The target is the ubiquitin-like-conjugating enzyme ATG10 from Steinernema.

Target sequence: MEFDGVEMHDDSDDESSPPSTSVLQPKQLGKEEFLENIKQFSKKTCRSFDADEHWIVEKRHGVTHMKNEAIVEGTKSGQALERYISVTYSENYRVPIFWFAFKERDSGRYLSIQDLEKTVDCAAFNWNAAVKNGMSTSLSEHPATGNCLFQCHACETPTLMAFAKNSQNYVFSWLSYMCSQFEIPFKHEWGQ

Starting minibinder: LRRFRAFLVSVVAEAFEDDLEGLPPDEAQRKKIEIADRFLEENRERVEEIVEASGAGPDDLPDSVFEEIEEVFREFAEENPEELRRILNL

Predicted structure:
Amino acid sequence: MEFDGVEMHDDSDDESSPPSTSVLQPKQLGKEEFLENIKQFSKKTCRSFDADEHWIVEKRHGVTHMKNEAIVEGTKSGQALERYISVTYSENYRVPIFWFAFKERDSGRYLSIQDLEKTVDCAAFNWNAAVKNGMSTSLSEHPATGNCLFQCHACETPTLMAFAKNSQNYVFSWLSYMCSQFEIPFKHEWGQ
Amino acid sequence: LRRFRAFLVSVVAEAFEDDLEGLPPDEAQRKKIEIADRFLEENRERVEEIVEASGAGPDDLPDSVFEEIEEVFREFAEENPEELRRILNL
């Protein structure tokens, strides 16, 4: 698997030649580094003309997270959906956590897992592609907002991030991967 | 000058995170916008000079323009603590 701007040239069996320097160890992120990463990333995205590209850091109920809100058109009927994405830090796993939800604009109804399987298929979010690639989610209470959102499971994140060459901005690299799984537009310039 | 508003709101959100905590989201957003707008009003000439010196159009602004504007904001915040406290209701 490849990330934006990281040098991972060997995509064969990554355990076939154990490194004498422990190059392939699982990689985690400290909370202070997480906070620094999302603040830097957010400022980069907020240079864009397009508000749908803005990733906004906010603190709610003592919890700092980063969110992205967009209007997407992703159903067979062409209905407008409000896409909500959030990034939090997991103290237990010591990695970022990806959260999302969709709301119908006309009714205010939040989409269920069954709705996602049948209706969310748009250029800015592809649920079916992510599921085919092994994405696993559960509905959980969001720690900052208290709303129930879909939480992407983080158990593979440390192993995945072991392939990142440089941890200049861990969240940038991780979010680039997550967005690629859902086919969410993502710009490499946000990591510079 | 309105080109920089969203960027400045993100800078304000970072700088005043603790002061904005606990506010209703709409109120927090209004205060961030008010601070960003006050900065642009009081520093209009300085921001315009930075943009002119870059030689770039509004769609091609280099990263250095945003970095310089953020530095001017930090100076503004350090020089105007009472005004910012008033906006934040501290």

All structures and outcomes here are computed predictions, not laboratory measurements.

## Trial 1: Position 3

What does R3Q do in the binder's first helix? Predicted binding is unchanged, and the starting design remains the reference. Arg3 packs against target Phe49 and hydrogen-bonds to the backbone of target Arg47. Glutamine keeps only the packing, suggesting that the bond is dispensable.

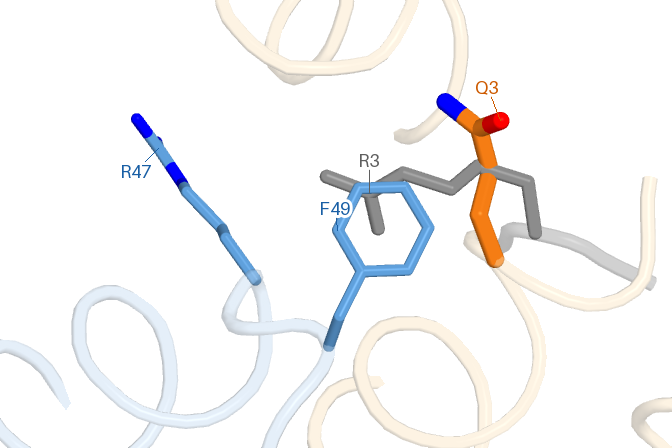
R3Q beside target Arg47 and Phe49, with the old side chain gray, the new one orange and target residues blue. In every panel, a dashed line is a polar contact in that particular model; the discussion ignores those that don't recur across predictions.

## Trial 2: Position 66

How does F66Y, in the third helix, fare? It is predicted to boost binding greatly and becomes the reference. Both rings lie against target Arg47. Elsewhere, binder Glu21 gains a hydrogen bond to the backbone of target His61, while binder Arg3 loses its backbone bond and binder Asp59 leaves target Phe49. Tyrosine's hydroxyl may suit the charged surroundings, but the contacts do not explain so large a gain.

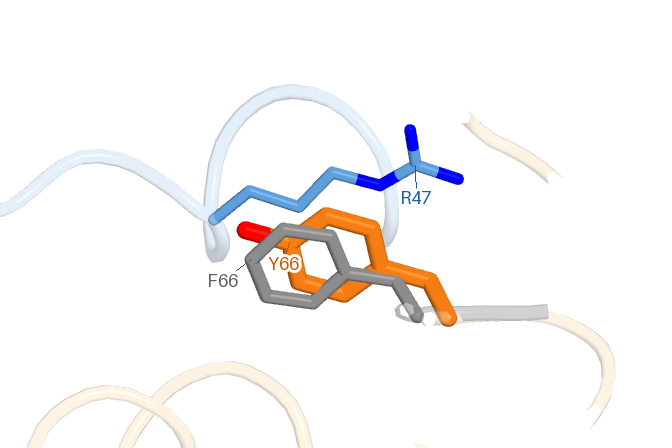
F66Y next to target Arg47.

## Trial 3: Positions 21, 23 and 70

What follows from E21Y/L23M/E70Y? The variant scores far below the reference, with no reliable placement on the target. In the reference, binder Glu21 pairs with target Lys59 and hydrogen-bonds to the target's Arg60–Gly62 loop, binder Leu23 makes a backbone bond to Arg60, and binder Glu70 pairs with target Lys43. Removing acids that face lysines is a plausible cause, though no substitution is isolated.

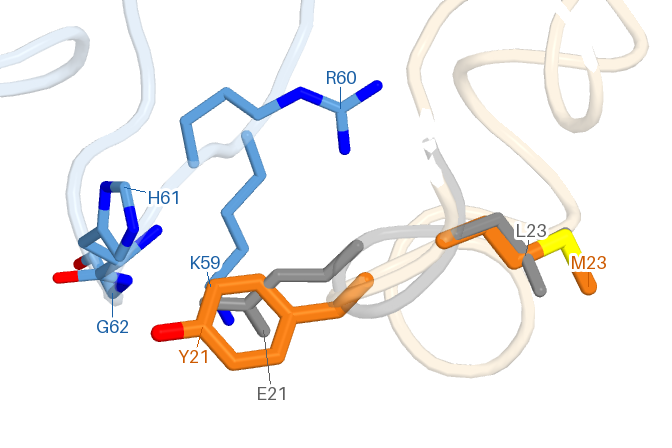
E21Y and L23M, laid onto the earlier design's pose, near target Lys59, Arg60, His61 and Gly62.

## Trial 4: Position 49

Does E49A, in the second helix, matter? The prediction stays about level, so the reference stands. Neither glutamate nor alanine makes steady contact with the target, which probably explains the tolerance.

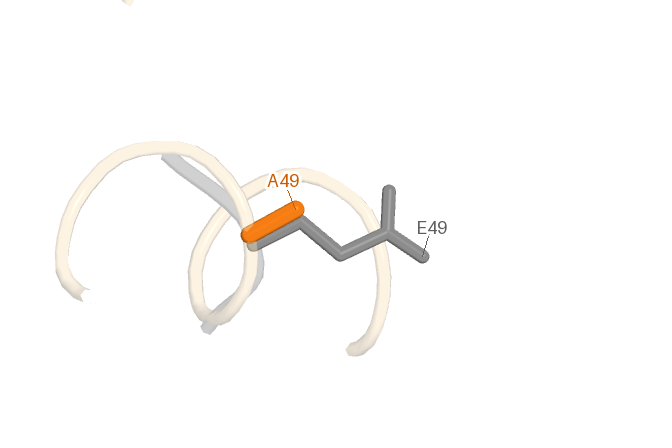
E49A, with no target residue close enough to draw.

## Trial 5: Position 68

What about E68Q, in the third helix? Predicted binding is essentially unchanged, and the substitution is not kept. This position has no lasting target contact with either side chain, so its charge seems unimportant.

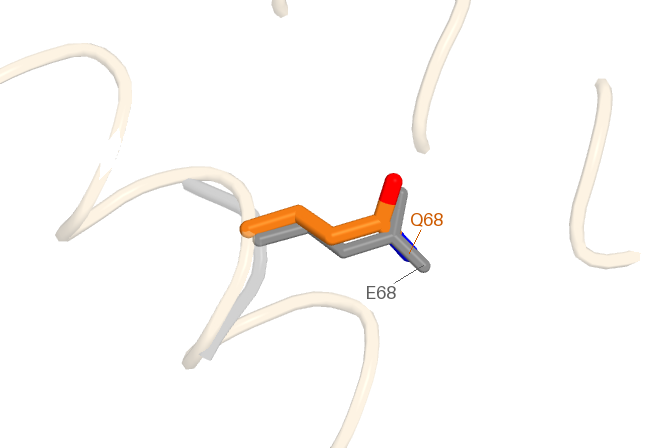
E68Q, with no target residue near enough to show.

## Trial 6: Position 63

What is the effect of D63E, also in the third helix? The variant is expected to be a weaker binder, so Asp63 stays. Both acids form salt bridges with target Lys44 and Arg47. The contacts do not account for the drop, though the longer, more flexible glutamate may fit this pair less well.

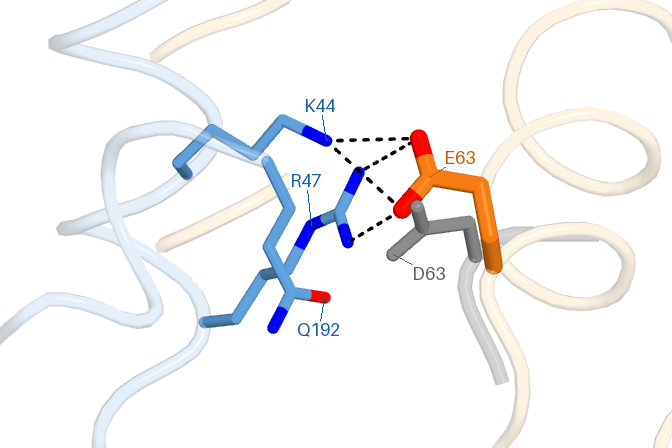
D63E with target Lys44, Arg47 and Gln192.

## Trial 7: Position 10

How does the first helix take S10M? Predicted binding is sharply reduced, and the reference stands. Ser10 sits against target Lys43 and Cys46, whereas methionine leaves Lys43 and reaches Cys46, Ile56 and Val57. Further along, binder Glu17 loses its contacts with target Lys59 and Thr64, and binder Asp18 its salt bridge to Lys59. Binder Glu14 also ends up near the like-charged target Glu36. The extra bulk seems to shift the helix.

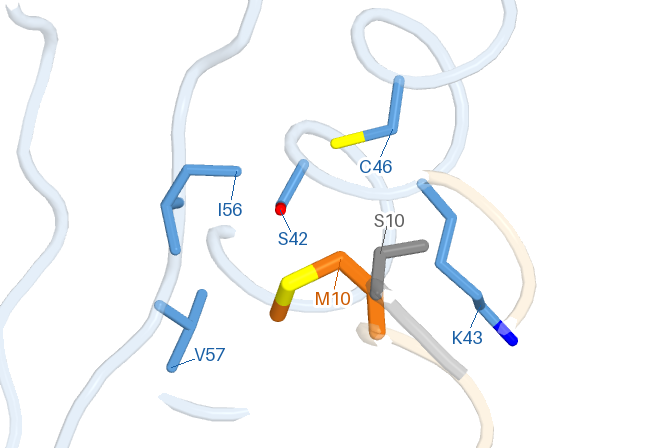
S10M among target Ser42, Lys43, Cys46, Ile56 and Val57.

## Trial 8: Positions 18, 23 and 66

Where does D18N/L23E/Y66F land? It scores far below the reference and is dropped. Binder Asn18 lacks the salt bridge to target Lys59, and binder Glu23 lacks the backbone bond to target Arg60. Binder Phe66 still rests on target Arg47, but packing along the first helix rearranges. Reversing the gain of trial 2 probably contributes, although the shares cannot be separated.

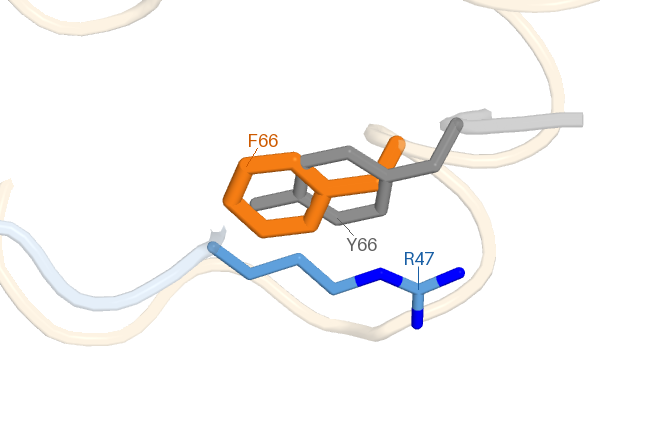
Y66F beside target Arg47.

## Trial 9: Positions 6, 17 and 21

What happens with A6E/E17F/E21N? Predicted binding falls steeply, no dependable pose emerges, and the reference is kept. Binder Ala6 only grazes target Cys46 and His54, while binder Glu17 engages target Lys39, Lys59 and Thr64. Added bulk at 6 or 17 could interfere, as could a shorter, neutral Asn21 facing the target's Lys59–Gly62 stretch.

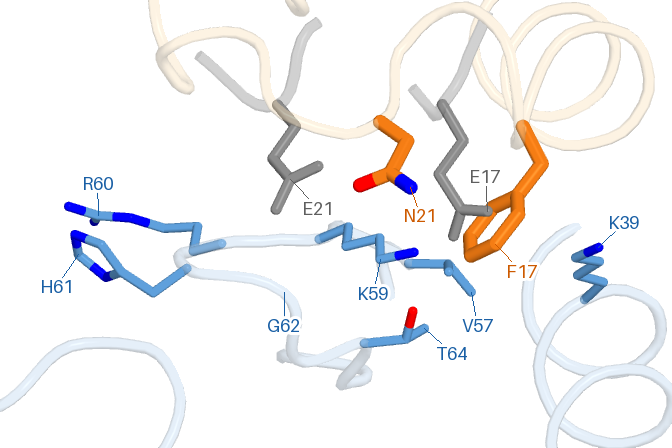
E17F and E21N near target Lys39, Val57, Lys59, the Arg60–Gly62 loop and Thr64.

## Trial 10: Positions 3, 18 and 21

How does R3M/D18Y/E21W compare? It is expected to be a much weaker binder, with an uncertain position on the target, and is set aside. Binder Arg3, which packs on target Phe49, has already tolerated glutamine. Suspicion therefore falls more on the large aromatics replacing binder Asp18 and Glu21, both salt-bridge partners of target Lys59.

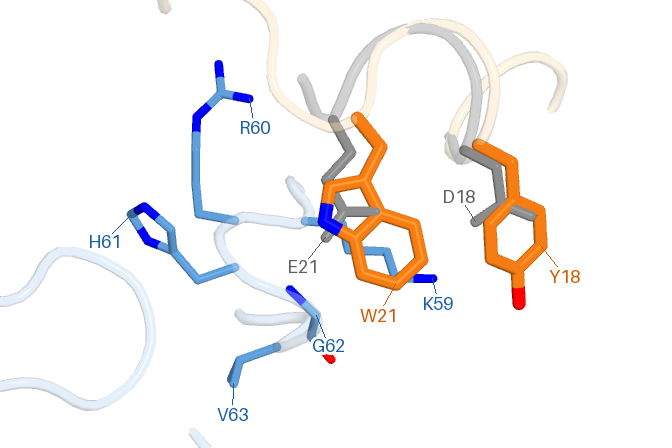
D18Y and E21W, laid onto the earlier design's pose, by target Lys59 through Val63.

## Trial 11: Positions 17, 29 and 32

What does E17L/Q29R/K32R bring? Predicted binding is improved, and this becomes the reference. Binder Leu17 gives up glutamate's salt bridge to target Lys39 and hydrogen bond to target Thr64, and lies along the target strand at Val57, Glu58 and Lys59. In the second helix, position 29 still has no steady contact, and position 32, previously free, now approaches the like-charged target Lys67. Leucine's nonpolar packing is the likeliest benefit, but it is not tested alone.

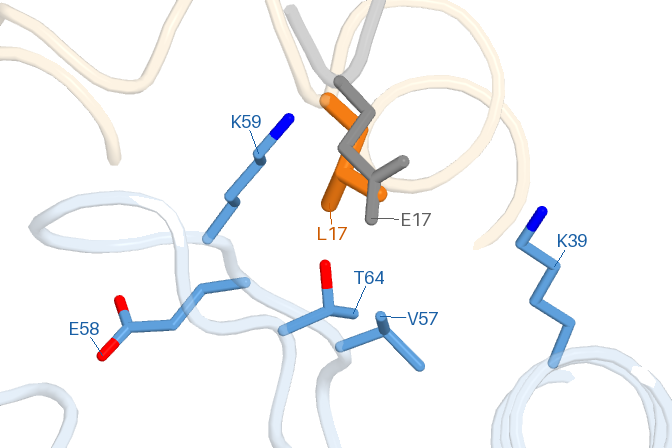
E17L with target Lys39, Val57, Glu58, Lys59 and Thr64.

## Trial 12: Positions 10, 14 and 25

What comes of S10V/E14R/P25E? The set is predicted to diminish binding greatly, yields no trustworthy pose and is not kept. Valine adds bulk where binder Ser10 meets target Lys43 and Cys46. Arginine brings positive charge where binder Glu14 packs on target Lys39 and pairs with Lys43. Binder Pro25, which rests on target Arg60, is also gone. Crowding and repulsion are both plausible causes.

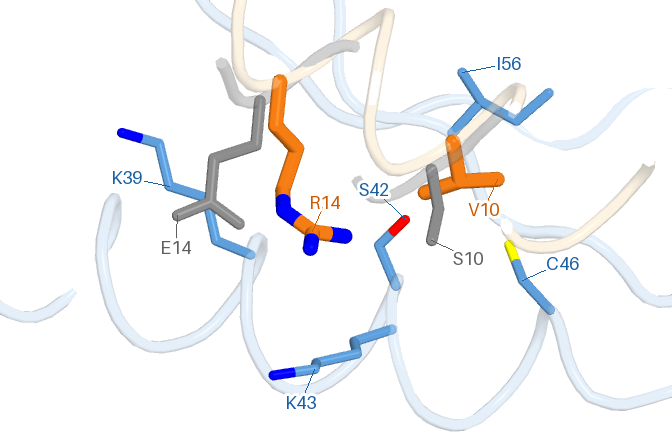
S10V and E14R near target Lys39, Ser42, Lys43, Cys46 and Ile56.

## Trial 13: Positions 17, 21 and 25

How does L17Q/E21K/P25R turn out? It scores far below the reference, without a credible placement, and is discarded. Binder position 17, which packs on the target strand, turns polar. Binder Glu21 and Pro25, which sit against target Lys59 and Arg60, become positive and may be repelled there.

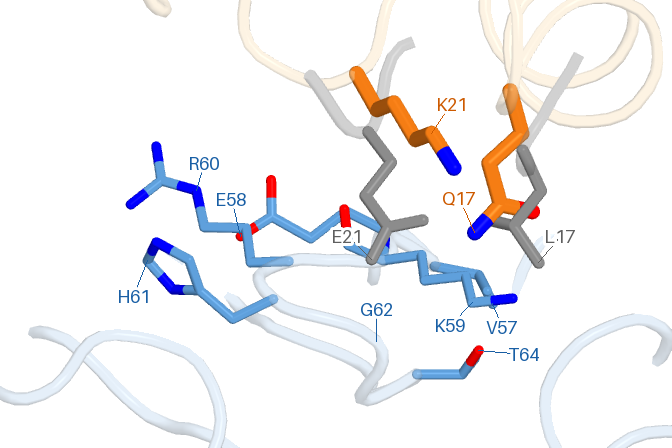
L17Q and E21K along target Val57 through Gly62, with Thr64.

## Trial 14: Positions 17, 32 and 66

What is the result of L17E/R32K/Y66F? Predicted binding is greatly reduced, so the reference holds. Binder Glu17 regains its salt bridge to target Lys39 but loses leucine's strand packing. Binder Lys32 leaves target Lys67 and just brushes target Val57, while binder Phe66 stays on target Arg47. These reversions restore the starting sequence except for Arg29, suggesting that Arg29 alone offers little.

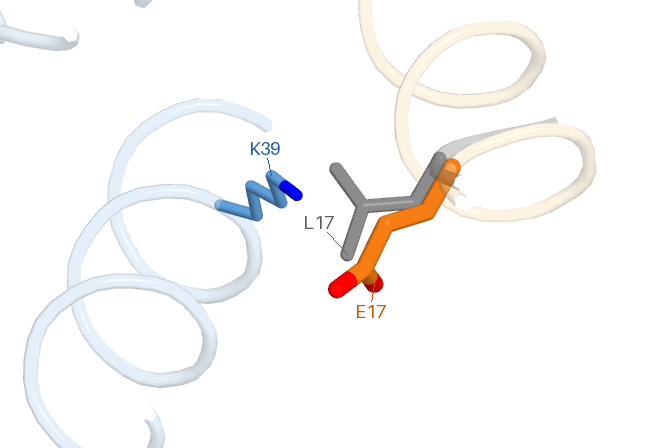
L17E near target Lys39, with the old binder laid onto the new pose.

## Trial 15: Positions 6, 10 and 66

What does A6W/S10L/Y66E do? The variant is expected to be a far weaker binder, has no well-defined pose and is not adopted. Binder Ala6 and Ser10 both lie against target Cys46, where larger side chains may not fit. Binder Glu66 could in principle pair with target Arg47, but it removes the ring that packs there. The individual effects are unresolved.

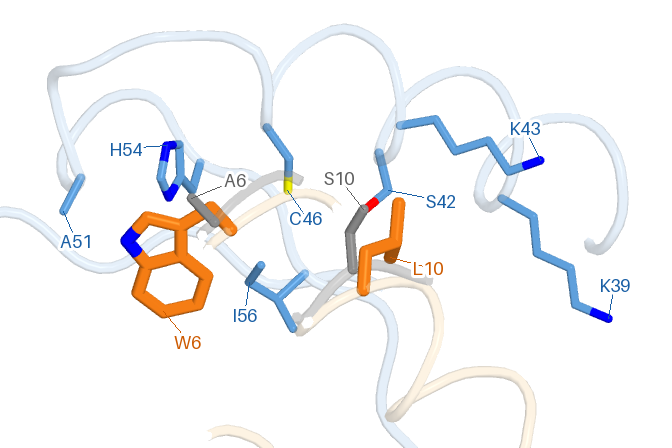
A6W and S10L near target Lys43, Cys46, His54, Ile56 and neighboring residues.

## What the target favors

The best design comes from trial 11 and carries E17L/Q29R/K32R/F66Y. It scores far above the start, with a confidently predicted interface.

Final sequence: LRRFRAFLVSVVAEAFLDDLEGLPPDEARRKRIEIADRFLEENRERVEEIVEASGAGPDDLPDSVYEEIEEVFREFAEENPEELRRILNL

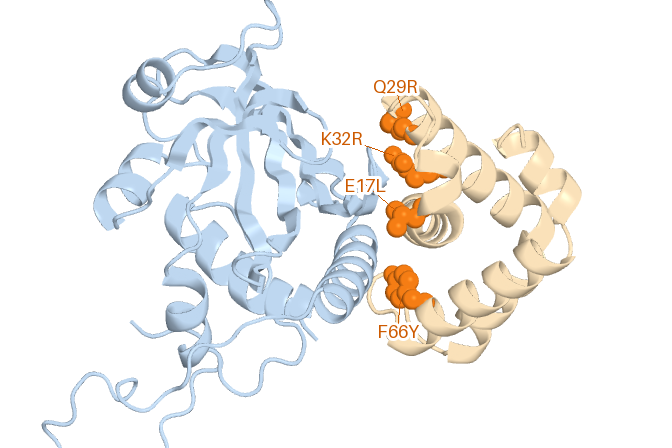
The final complex, with the target pale blue, the binder pale orange and side chains that differ from the start as orange spheres.

The predictions favor a binder that meets this lysine- and arginine-rich surface with acids and a few well-placed packing groups. The clearest preferences are for tyrosine over phenylalanine at binder position 66, against target Arg47, and for aspartate over glutamate at 63, facing target Lys44 and Arg47. Small side chains appear to suit binder positions 10 and, less certainly, 6, where binder Phe7 makes a backbone hydrogen bond with target Cys46.

Evidence from combined substitutions favors leucine at binder position 17, along target Val57–Lys59. It also supports keeping binder Glu14 and Glu70 by target Lys43, binder Asp18 by target Lys59, and binder Glu21 and Pro25 at the target's Arg60–Gly62 loop. Binder positions 3, 49 and 68 tolerate the single changes tried.

The predictions argue against bulk near target Cys46, positive charge at binder positions 14, 21 or 25, and replacing Glu21, which fares badly in every combination tested.